User: The target is a DUF6894 domain-containing protein from Hyphomicrobiales, with this sequence: MPRYFLHIRDRDGFTEDAEGAEFEGLAQAVAAAIVGARDILAEQIEEGRPLDGDRIEICDEGGALVETVRFADIVEIKPSFRRY
The starting binder, a nanobody, is: DVQLVESGGGSVQAGGSLRLSCAASGKTFGIDVKGWFRQAPGKEREGVAAGIVRDDGGYYADSVKGRFTVSLDNAENTVYLQMNSLKPEDTALYYCAAYELRRLGRRTPRWSSYWGQGTQVTVSS

Backbone model:
């Protein structure tokens, strides 16, 4: 089962996801990263922390960056297929 | 825990369509992501599609983009996979999956995952 690492970059620097998580594919990892980013953003708002380029970087087992989820884009993220 | 039951599998000719359903029961509150993966005999599991429960939209493997559509009916705790333009390569056991965010006190997200028994899809050439 593929393992993905959802690292966080923010104003405090880099937070490594050392354990990673198993997802059946990149589609699942991206959906999960979006949910995770929303959860982190909600916590940051409660703490009074400003957004400053915060993002989740999704890496595969080989360490390759396969996708990025930017916190600033979360409230504006549109479906990957055409829904209107 | 969450229980997932897939249905709608079967045999079709190439170019045909099927609609898979997955009913969720048990502890369904807190599920954040639902989706589908598949496994053909002798091959690795392949994530097919995913949707975020509190959002619109779907995320897809390149192999199925434009042909498959994931949709969620949250009122019925059901996720669907509409499969169009089916190819023999789509023949596999299709599993519904659900993912729950479990970050409690950690900086990086943690996840619990659940999946069902699968439903067979066979596409004849």
């Amino acid at each position: 089962m593929p393992r993905y690492f959802l690292h966080i970059r923010d104003r405090d620097g880099f937070t490594e996801d050392a354990e990673g998580a198993e997802f059946e594919g990149l589609a699942q990892a991206v959906a999960a990263a979006i949910v995770g980013a929303r959860d982190i953003l909600a916590e940051q708002i409660e703490e009074g922390r400003p957004l400053d380029g915060d993002r989740i970087e999704i890496c595969d087992e080989g360490g390759a960056l396969v996708e990025t989820v930017r916190f600033a884009d979360i409230v504006e993220i549109k479906p990957s297929f055409r829904r209107y | 825990d969450v229980q997932l039951v897939e249905s709608g599998g079967g045999s079709v000719q190439a170019g045909g369509s099927l609609r898979l359903s997955c009913a969720a029961s048990g502890k369904t509150f807190g599920i954040d992501v639902k989706g589908w993966f598949r496994q053909a005999p002798g091959k690795e599991r392949e994530g097919v599609a995913a949707g975020i429960v509190r959002d619109d939209g779907g995320y897809y493997a390149d192999s199925v983009k434009g042909r498959f559509t994931v949709s969620l009916d949250n009122a019925e705790n059901t996720v669907y996979l509409q499969m169009n333009s089916l190819k023999p390569e789509d023949t596999a056991l299709y599993y519904c999956a659900a993912y729950e965010l479990r970050r409690l006190g950690r900086r990086t997200p943690r996840w619990s995952s659940y999946w069902g028994q699968g439903t067979q899809v066979t596409v004849s050439s």
Where does the nanobody sit, and how is binding judged?

Expert: Both chains are numbered sequentially from their first residue. Every verdict on binding here rests on a predicted interface score, and the structures are modelled too; nothing is measured.

The site centres on target helix residues from Ala27 to Gln44, with nearby strands and loops. It offers a nonpolar patch (Ala31, Ile34, Val35) and several acids (Asp10, Asp17, Glu19, Asp39, Glu43). In the starting model, the binder's Ile52 and Tyr59 cover the patch, while Asp55 forms a salt bridge with target Arg38. CDR3 brings arginines to the acids and Trp111 to Phe23, Ala32 and Val35. This start is the first reference.

User: What happens with R54G + R107G + P109F?

Expert: Arg54, in CDR2, has no steady target contact. In CDR3, Arg107 forms a salt bridge with target Asp10 and lies against Thr15, and Pro109 rests on Gly36. The design leaves predicted binding about unchanged, so the reference stays. Gly107 only grazes Ile8 and Thr15, and salt bridges from Arg106 and Arg110 disappear, but Phe109 reaches Ile40 as well as Gly36. That added nonpolar contact may offset the lost charge pairs.

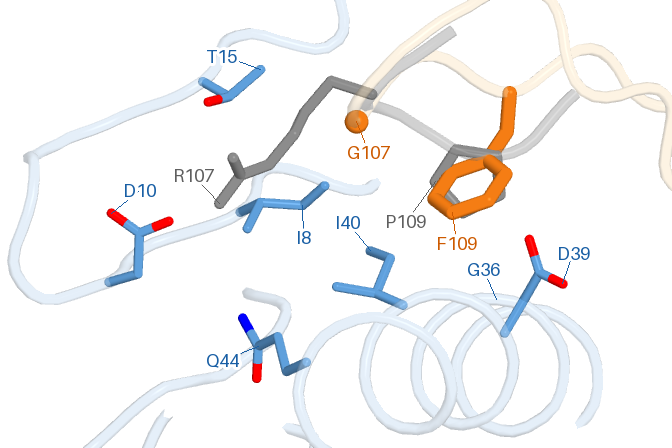
Close-up of R107G and P109F near target Asp10, Thr15, Gly36 and Ile40, with old side chains gray, new ones orange and target residues blue. The close-ups each come from a single predicted structure, whose polar contacts are dashed; a bond that most other predictions lack is treated as absent in the text.

User: And D32I + I52L + D56N?

Expert: Asp32 in CDR1 touches target Val35. Ile52 in CDR2 covers Ala31, Ile34 and Val35, while neighbouring Asp56 has no steady contact. This design is predicted to weaken binding greatly, and the reference stays. The model no longer places the binder confidently, so there are no new contacts to read, and the fault can't be assigned to any one of the three.

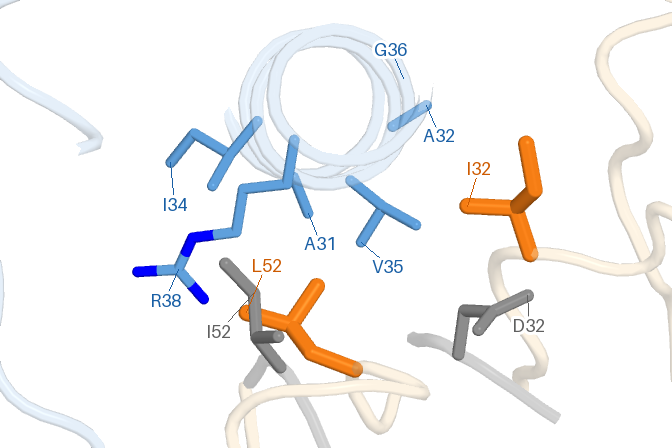
Close-up of D32I and I52L beside target Ala31, Ile34 and Val35.

User: Now CDR3 again: R107H + T108H + R110N?

Expert: Arg107 pairs with target Asp10, Thr108 touches Asp17, and Arg110 forms salt bridges with Asp17 and Glu19 while its side chain hydrogen-bonds to the backbone of Gly20. Together the substitutions are predicted to weaken binding, so the reference is kept. His107 just reaches Thr15, His108 finds no steady partner, and Asn110 only skims Glu19. Arg106 also loses its salt bridge with Glu19. Less positive charge facing these acids is a likely reason.

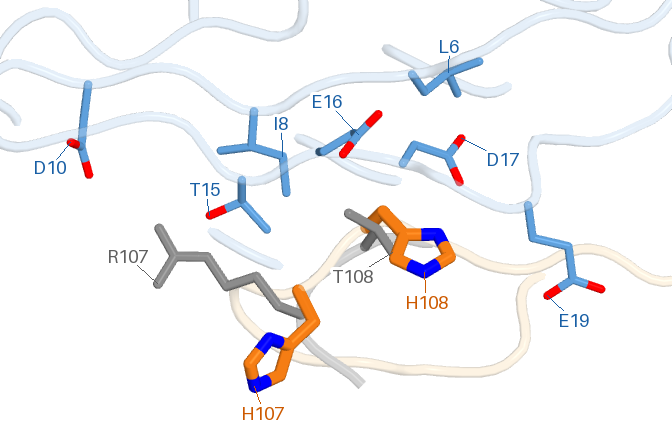
Close-up of R107H and T108H near target Asp10, Thr15 and Asp17.

User: What does G58P do on its own?

Expert: Gly58 is in CDR2, beside the contact residue Tyr59, and has no steady target contact itself. The single substitution is predicted to weaken binding severely; the reference stands. No reliable pose remains to compare. Proline is much more rigid than glycine, so it may disturb the loop that carries Ile52, Asp55 and Tyr59.

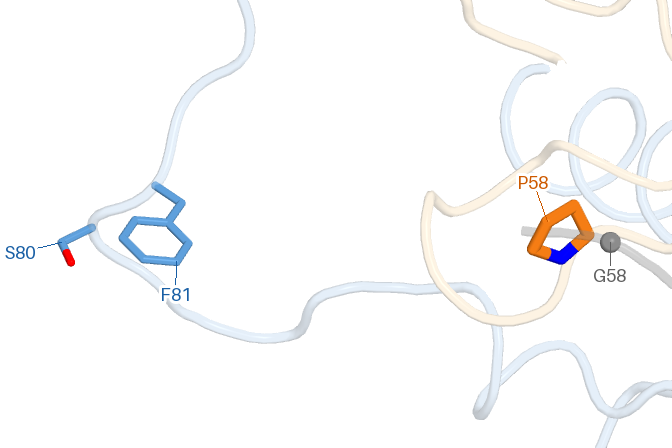
Close-up of G58P, with target Ser80 and Phe81 drawn.

User: V33I + Y99F + T108V looks conservative. How does it fare?

Expert: Val33 in CDR1 sits against target Ala31, Tyr99 in CDR3 against Phe23 and Gln28, and Thr108 against Asp17. Despite the modest changes in size, the design is predicted to weaken binding by a wide margin, and the reference is unchanged. The binder's placement becomes unreliable, so the contacts offer no explanation and none of the three can be singled out.

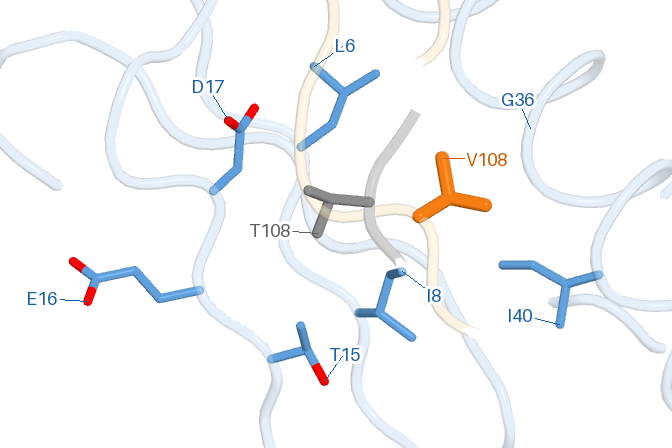
Close-up of T108V near target Ile8, Thr15 and Asp17.

User: And Y99G + R110E + W111Y?

Expert: Tyr99 lies against target Phe23 and Gln28. Arg110 holds Asp17 and Glu19, and Trp111 covers Phe23, Ala32 and Val35. Predicted binding drops sharply, and the reference stays. There is no dependable pose to inspect. Glu110 would put a negative charge where arginine had faced two acids, so repulsion may contribute, though the other two substitutions could matter as much.

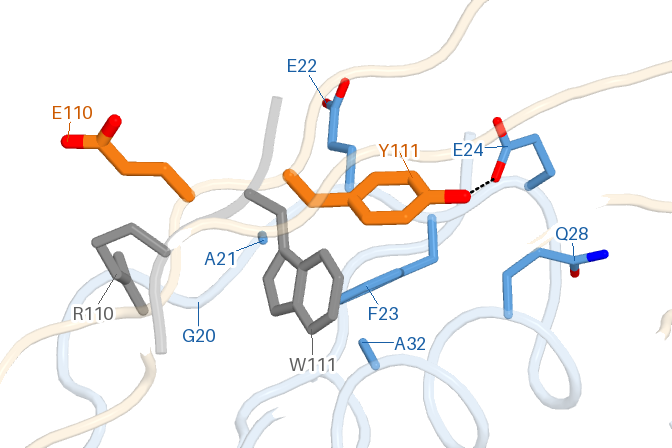
Close-up of R110E and W111Y near target Gly20, Phe23 and Ala32.

User: What if only Trp111 changes, as W111F?

Expert: Trp111 starts with the same contacts: Phe23, Ala32 and Val35 of the target. Alone, this substitution is predicted to strengthen binding, and the design becomes the new reference. Phe111 keeps Phe23 and Ala32 but gives up Val35. Elsewhere, Arg103 gains contact with Asp39 and Pro109 with Leu6. Phenylalanine is smaller yet still aromatic, so it may fit here with less crowding.

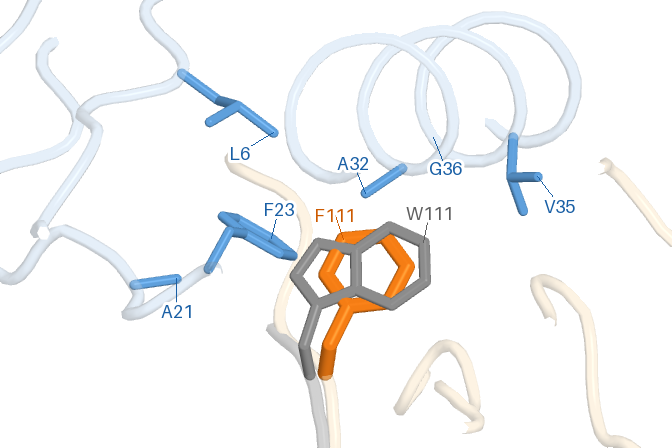
Close-up of W111F beside target Phe23, Ala32 and Val35.

User: With Phe111 in place, how does R107H do alone?

Expert: In this reference, Arg107 makes only light contact with target Ile8, Thr15 and Ile40; its earlier salt bridge with Asp10 is absent. The substitution leaves predicted binding about the same, so the reference doesn't move. His107 has only a slight contact with Ile8. Little was held at this position, which probably explains why little changes.

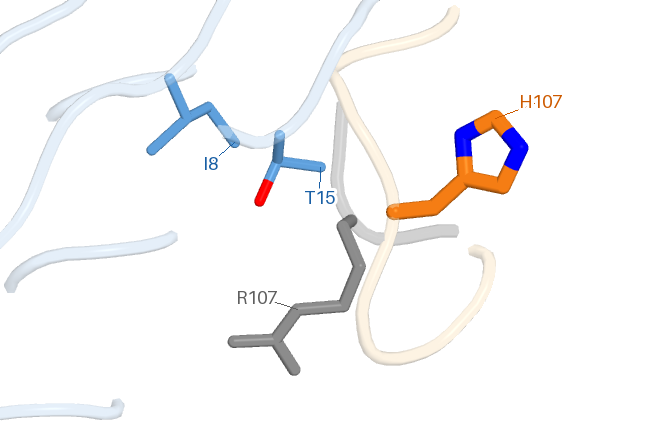
Close-up of R107H beside target Ile8 and Thr15.

User: Next, R106P + P109L + S112K?

Expert: Arg106 forms a salt bridge with target Glu19, Pro109 touches Leu6 and Gly36, and Ser112 has no steady contact. Together they are predicted to strengthen binding, and all three are carried into the new reference. Pro106 only skirts Ile40 and Glu43, and Lys112 still has no steady partner. Leu109 keeps Leu6 and Gly36 and adds Ile40. Nearby, Leu101 gains Gly36 and Arg107 gains firmer contact with Ile8, while Thr108 loses Ile8 and Asp17. The larger nonpolar leucine may help, but the three substitutions aren't separated.

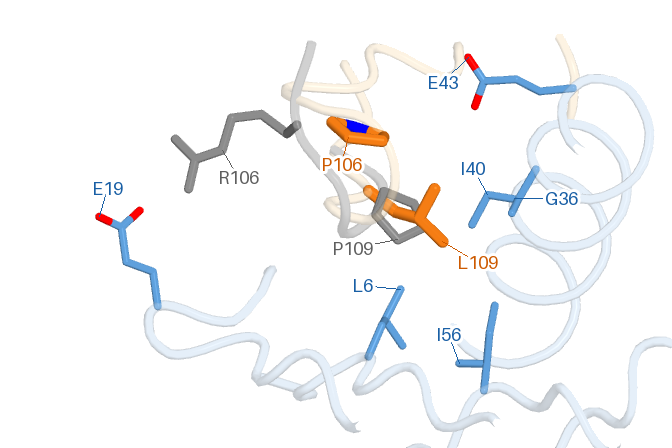
Close-up of R106P and P109L near target Leu6, Glu19, Gly36 and Ile40.

User: Does S113G matter?

Expert: Ser113, near the end of CDR3, has no steady target contact. Predicted binding is essentially unchanged, and the reference remains. Gly113 makes no steady contact either, which fits the flat result.

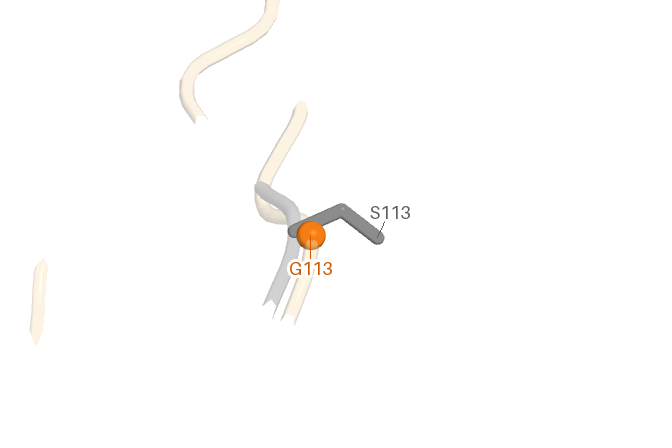
Close-up of S113G, with no target residue near enough to be drawn.

User: Could L101R use the acids nearby?

Expert: Leu101 touches target Val35, Gly36 and Asp39. The substitution is predicted to weaken binding, so leucine stays in the reference. Arg101 does form a salt bridge with Asp39, but contact with Val35 and Gly36 goes. Arg103 also loses its salt bridge with Glu43, and Tyr99 its hydrogen bond to Glu24. One new charge pair probably doesn't repay those losses.

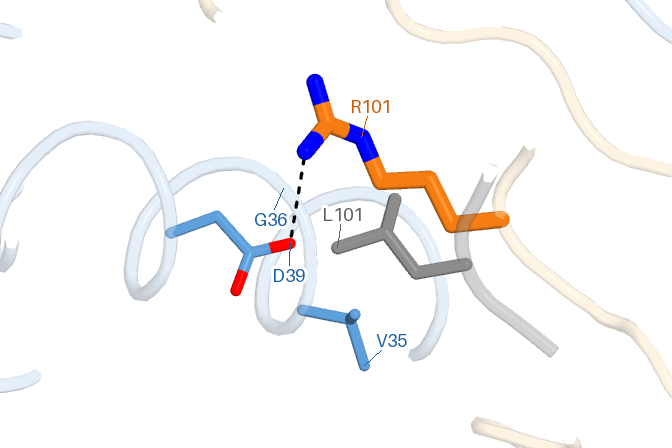
Close-up of L101R beside target Val35, Gly36 and Asp39.

User: How about Y99A + L101Y + R107G?

Expert: Tyr99 now hydrogen-bonds to target Glu24 and rests on Gln28, and Leu101 has the contacts just described. Arg107 is better engaged than before: it pairs with Asp10, hydrogen-bonds to Gln44 and lies along Ile8 and Thr15, though close to the like-charged Arg49. The design is predicted to weaken binding drastically, and the reference holds. No trustworthy pose survives. Ala99 lacks the aromatic ring and Gly107 the charge, so either loss may contribute.

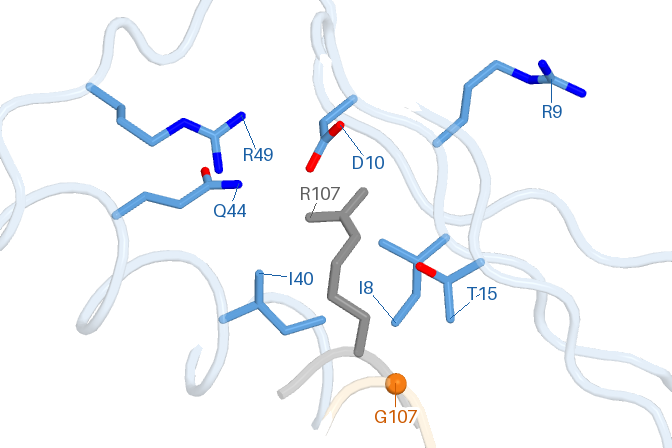
Close-up of R107G near target Ile8, Asp10, Thr15 and Gln44.

User: And D55E + R107I + L109S?

Expert: Asp55 in CDR2 forms a salt bridge with target Arg38, Arg107 pairs with Asp10, and Leu109 covers Leu6, Gly36 and Ile40. Predicted binding falls far below the reference, which is kept. The pose can't be read with confidence. Glu55 retains its negative charge, whereas Ile107 loses a positive one and Ser109 is small and polar; the last two changes suit their surroundings less well, but their effects can't be separated.

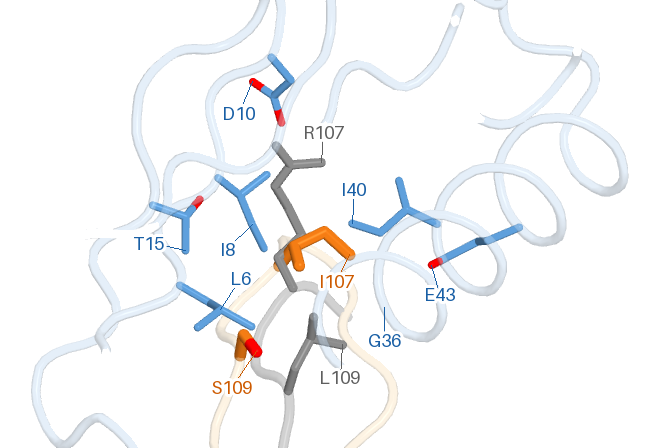
Close-up of R107I and L109S near target Leu6, Asp10, Gly36 and Ile40.

User: What about D55R + R103F + L109Y?

Expert: Asp55 pairs with target Arg38, Arg103 forms salt bridges with Asp39 and Glu43, and Leu109 fills the same nonpolar spot. This design is also predicted to weaken binding greatly, leaving the reference as it was. Its own placement is too uncertain for contacts to be listed. Arg55 would face a like charge at Arg38, and Phe103 can't pair with the acids, so lost charge matching is a plausible cause.

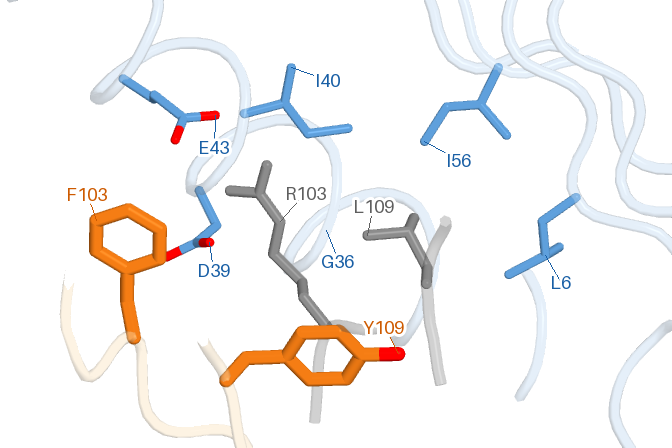
Close-up of R103F and L109Y laid onto the earlier design's pose, near target Gly36, Asp39, Ile40 and Glu43.

User: Then Y99H + L101I + R107T?

Expert: Tyr99 contacts target Glu24 and Gln28, Leu101 contacts Val35, Gly36 and Asp39, and Arg107 pairs with Asp10. Together the substitutions are predicted to weaken binding; the reference stays. His99 keeps the hydrogen bond to Glu24 and touches Phe23, and Ile101 sits on Ala32 and Val35. Thr107 hydrogen-bonds to Thr15 but, being uncharged, can't replace the salt bridge with Asp10. The backbone hydrogen bonds from Trp36 and Ala49 to Gln28 also vanish, so the loss may be spread widely.

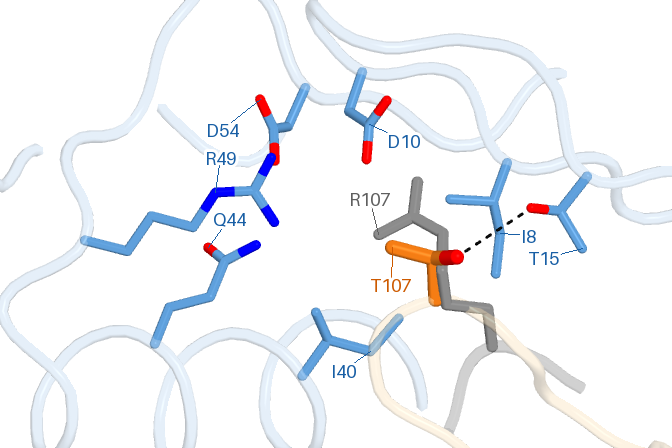
Close-up of R107T near target Ile8, Asp10, Thr15 and Gln44.

User: And D56T alone?

Expert: Asp56 in CDR2 has no steady target contact. The substitution is predicted to strengthen binding, and Thr56 enters the reference. It has no steady target contact either, so the contacts don't explain the gain.

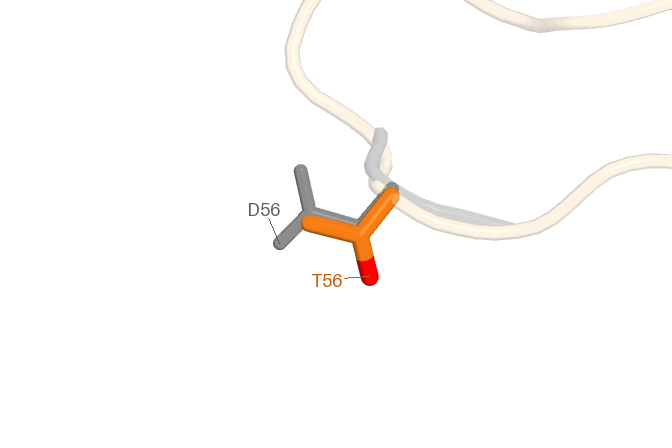
Close-up of D56T, with no target residue near enough to be drawn.

User: Which design is best overall, and what holds it in place?

Expert: The best is the last reference, carrying D56T + R106P + P109L + W111F + S112K: DVQLVESGGGSVQAGGSLRLSCAASGKTFGIDVKGWFRQAPGKEREGVAAGIVRDTGGYYADSVKGRFTVSLDNAENTVYLQMNSLKPEDTALYYCAAYELRRLGPRTLRFKSYWGQGTQVTVSS
It is predicted to bind far more strongly than the start, though confidence in its modelled interface is only moderate. Ile52 and Tyr59 still cover the helix patch, and Asp55 still pairs with target Arg38. Arg103, Arg107 and Arg110 meet the acids, with Arg107 now reaching both Asp10 and Asp54.

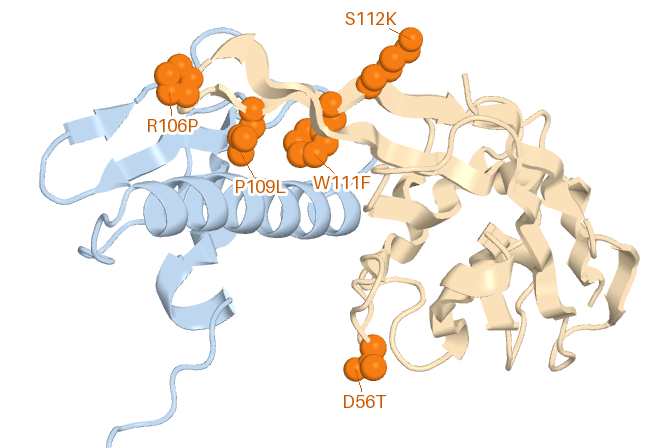
The whole final complex, target pale blue and binder pale orange, with side chains that differ from the start as orange spheres.

User: So what does this target want from a binder?

Expert: The predictions favor nonpolar side chains over the helix: Ile52 and Tyr59 in CDR2, and Leu101 and Leu109 in CDR3. Leu101 has the clearest support, since arginine there weakens predicted binding by itself. Leu109 arrives in a favorable group, and serine or tyrosine there appears only in poor ones. At 111, a medium-sized aromatic is favored: phenylalanine alone improves on tryptophan.

Arginines at 103 and 110 suit the acidic rim, though their replacements were never tested alone. Arg107 is less settled: histidine alone is neutral while the arginine is loosely held, and its later replacements come only in weaker, mixed designs. Arg106 can evidently be given up in the right company. Asp55 matches Arg38, and Tyr99 is best kept, but both rest on combined substitutions.

Above all, avoid proline at 58, which is predicted to be very harmful alone. Avoid, too, trading nonpolar contact for one extra charge at 101, or placing acids opposite Asp17 and Glu19. Residues without contacts still deserve testing: Thr56 is favored for reasons the model doesn't show, while glycine at 113 changes little.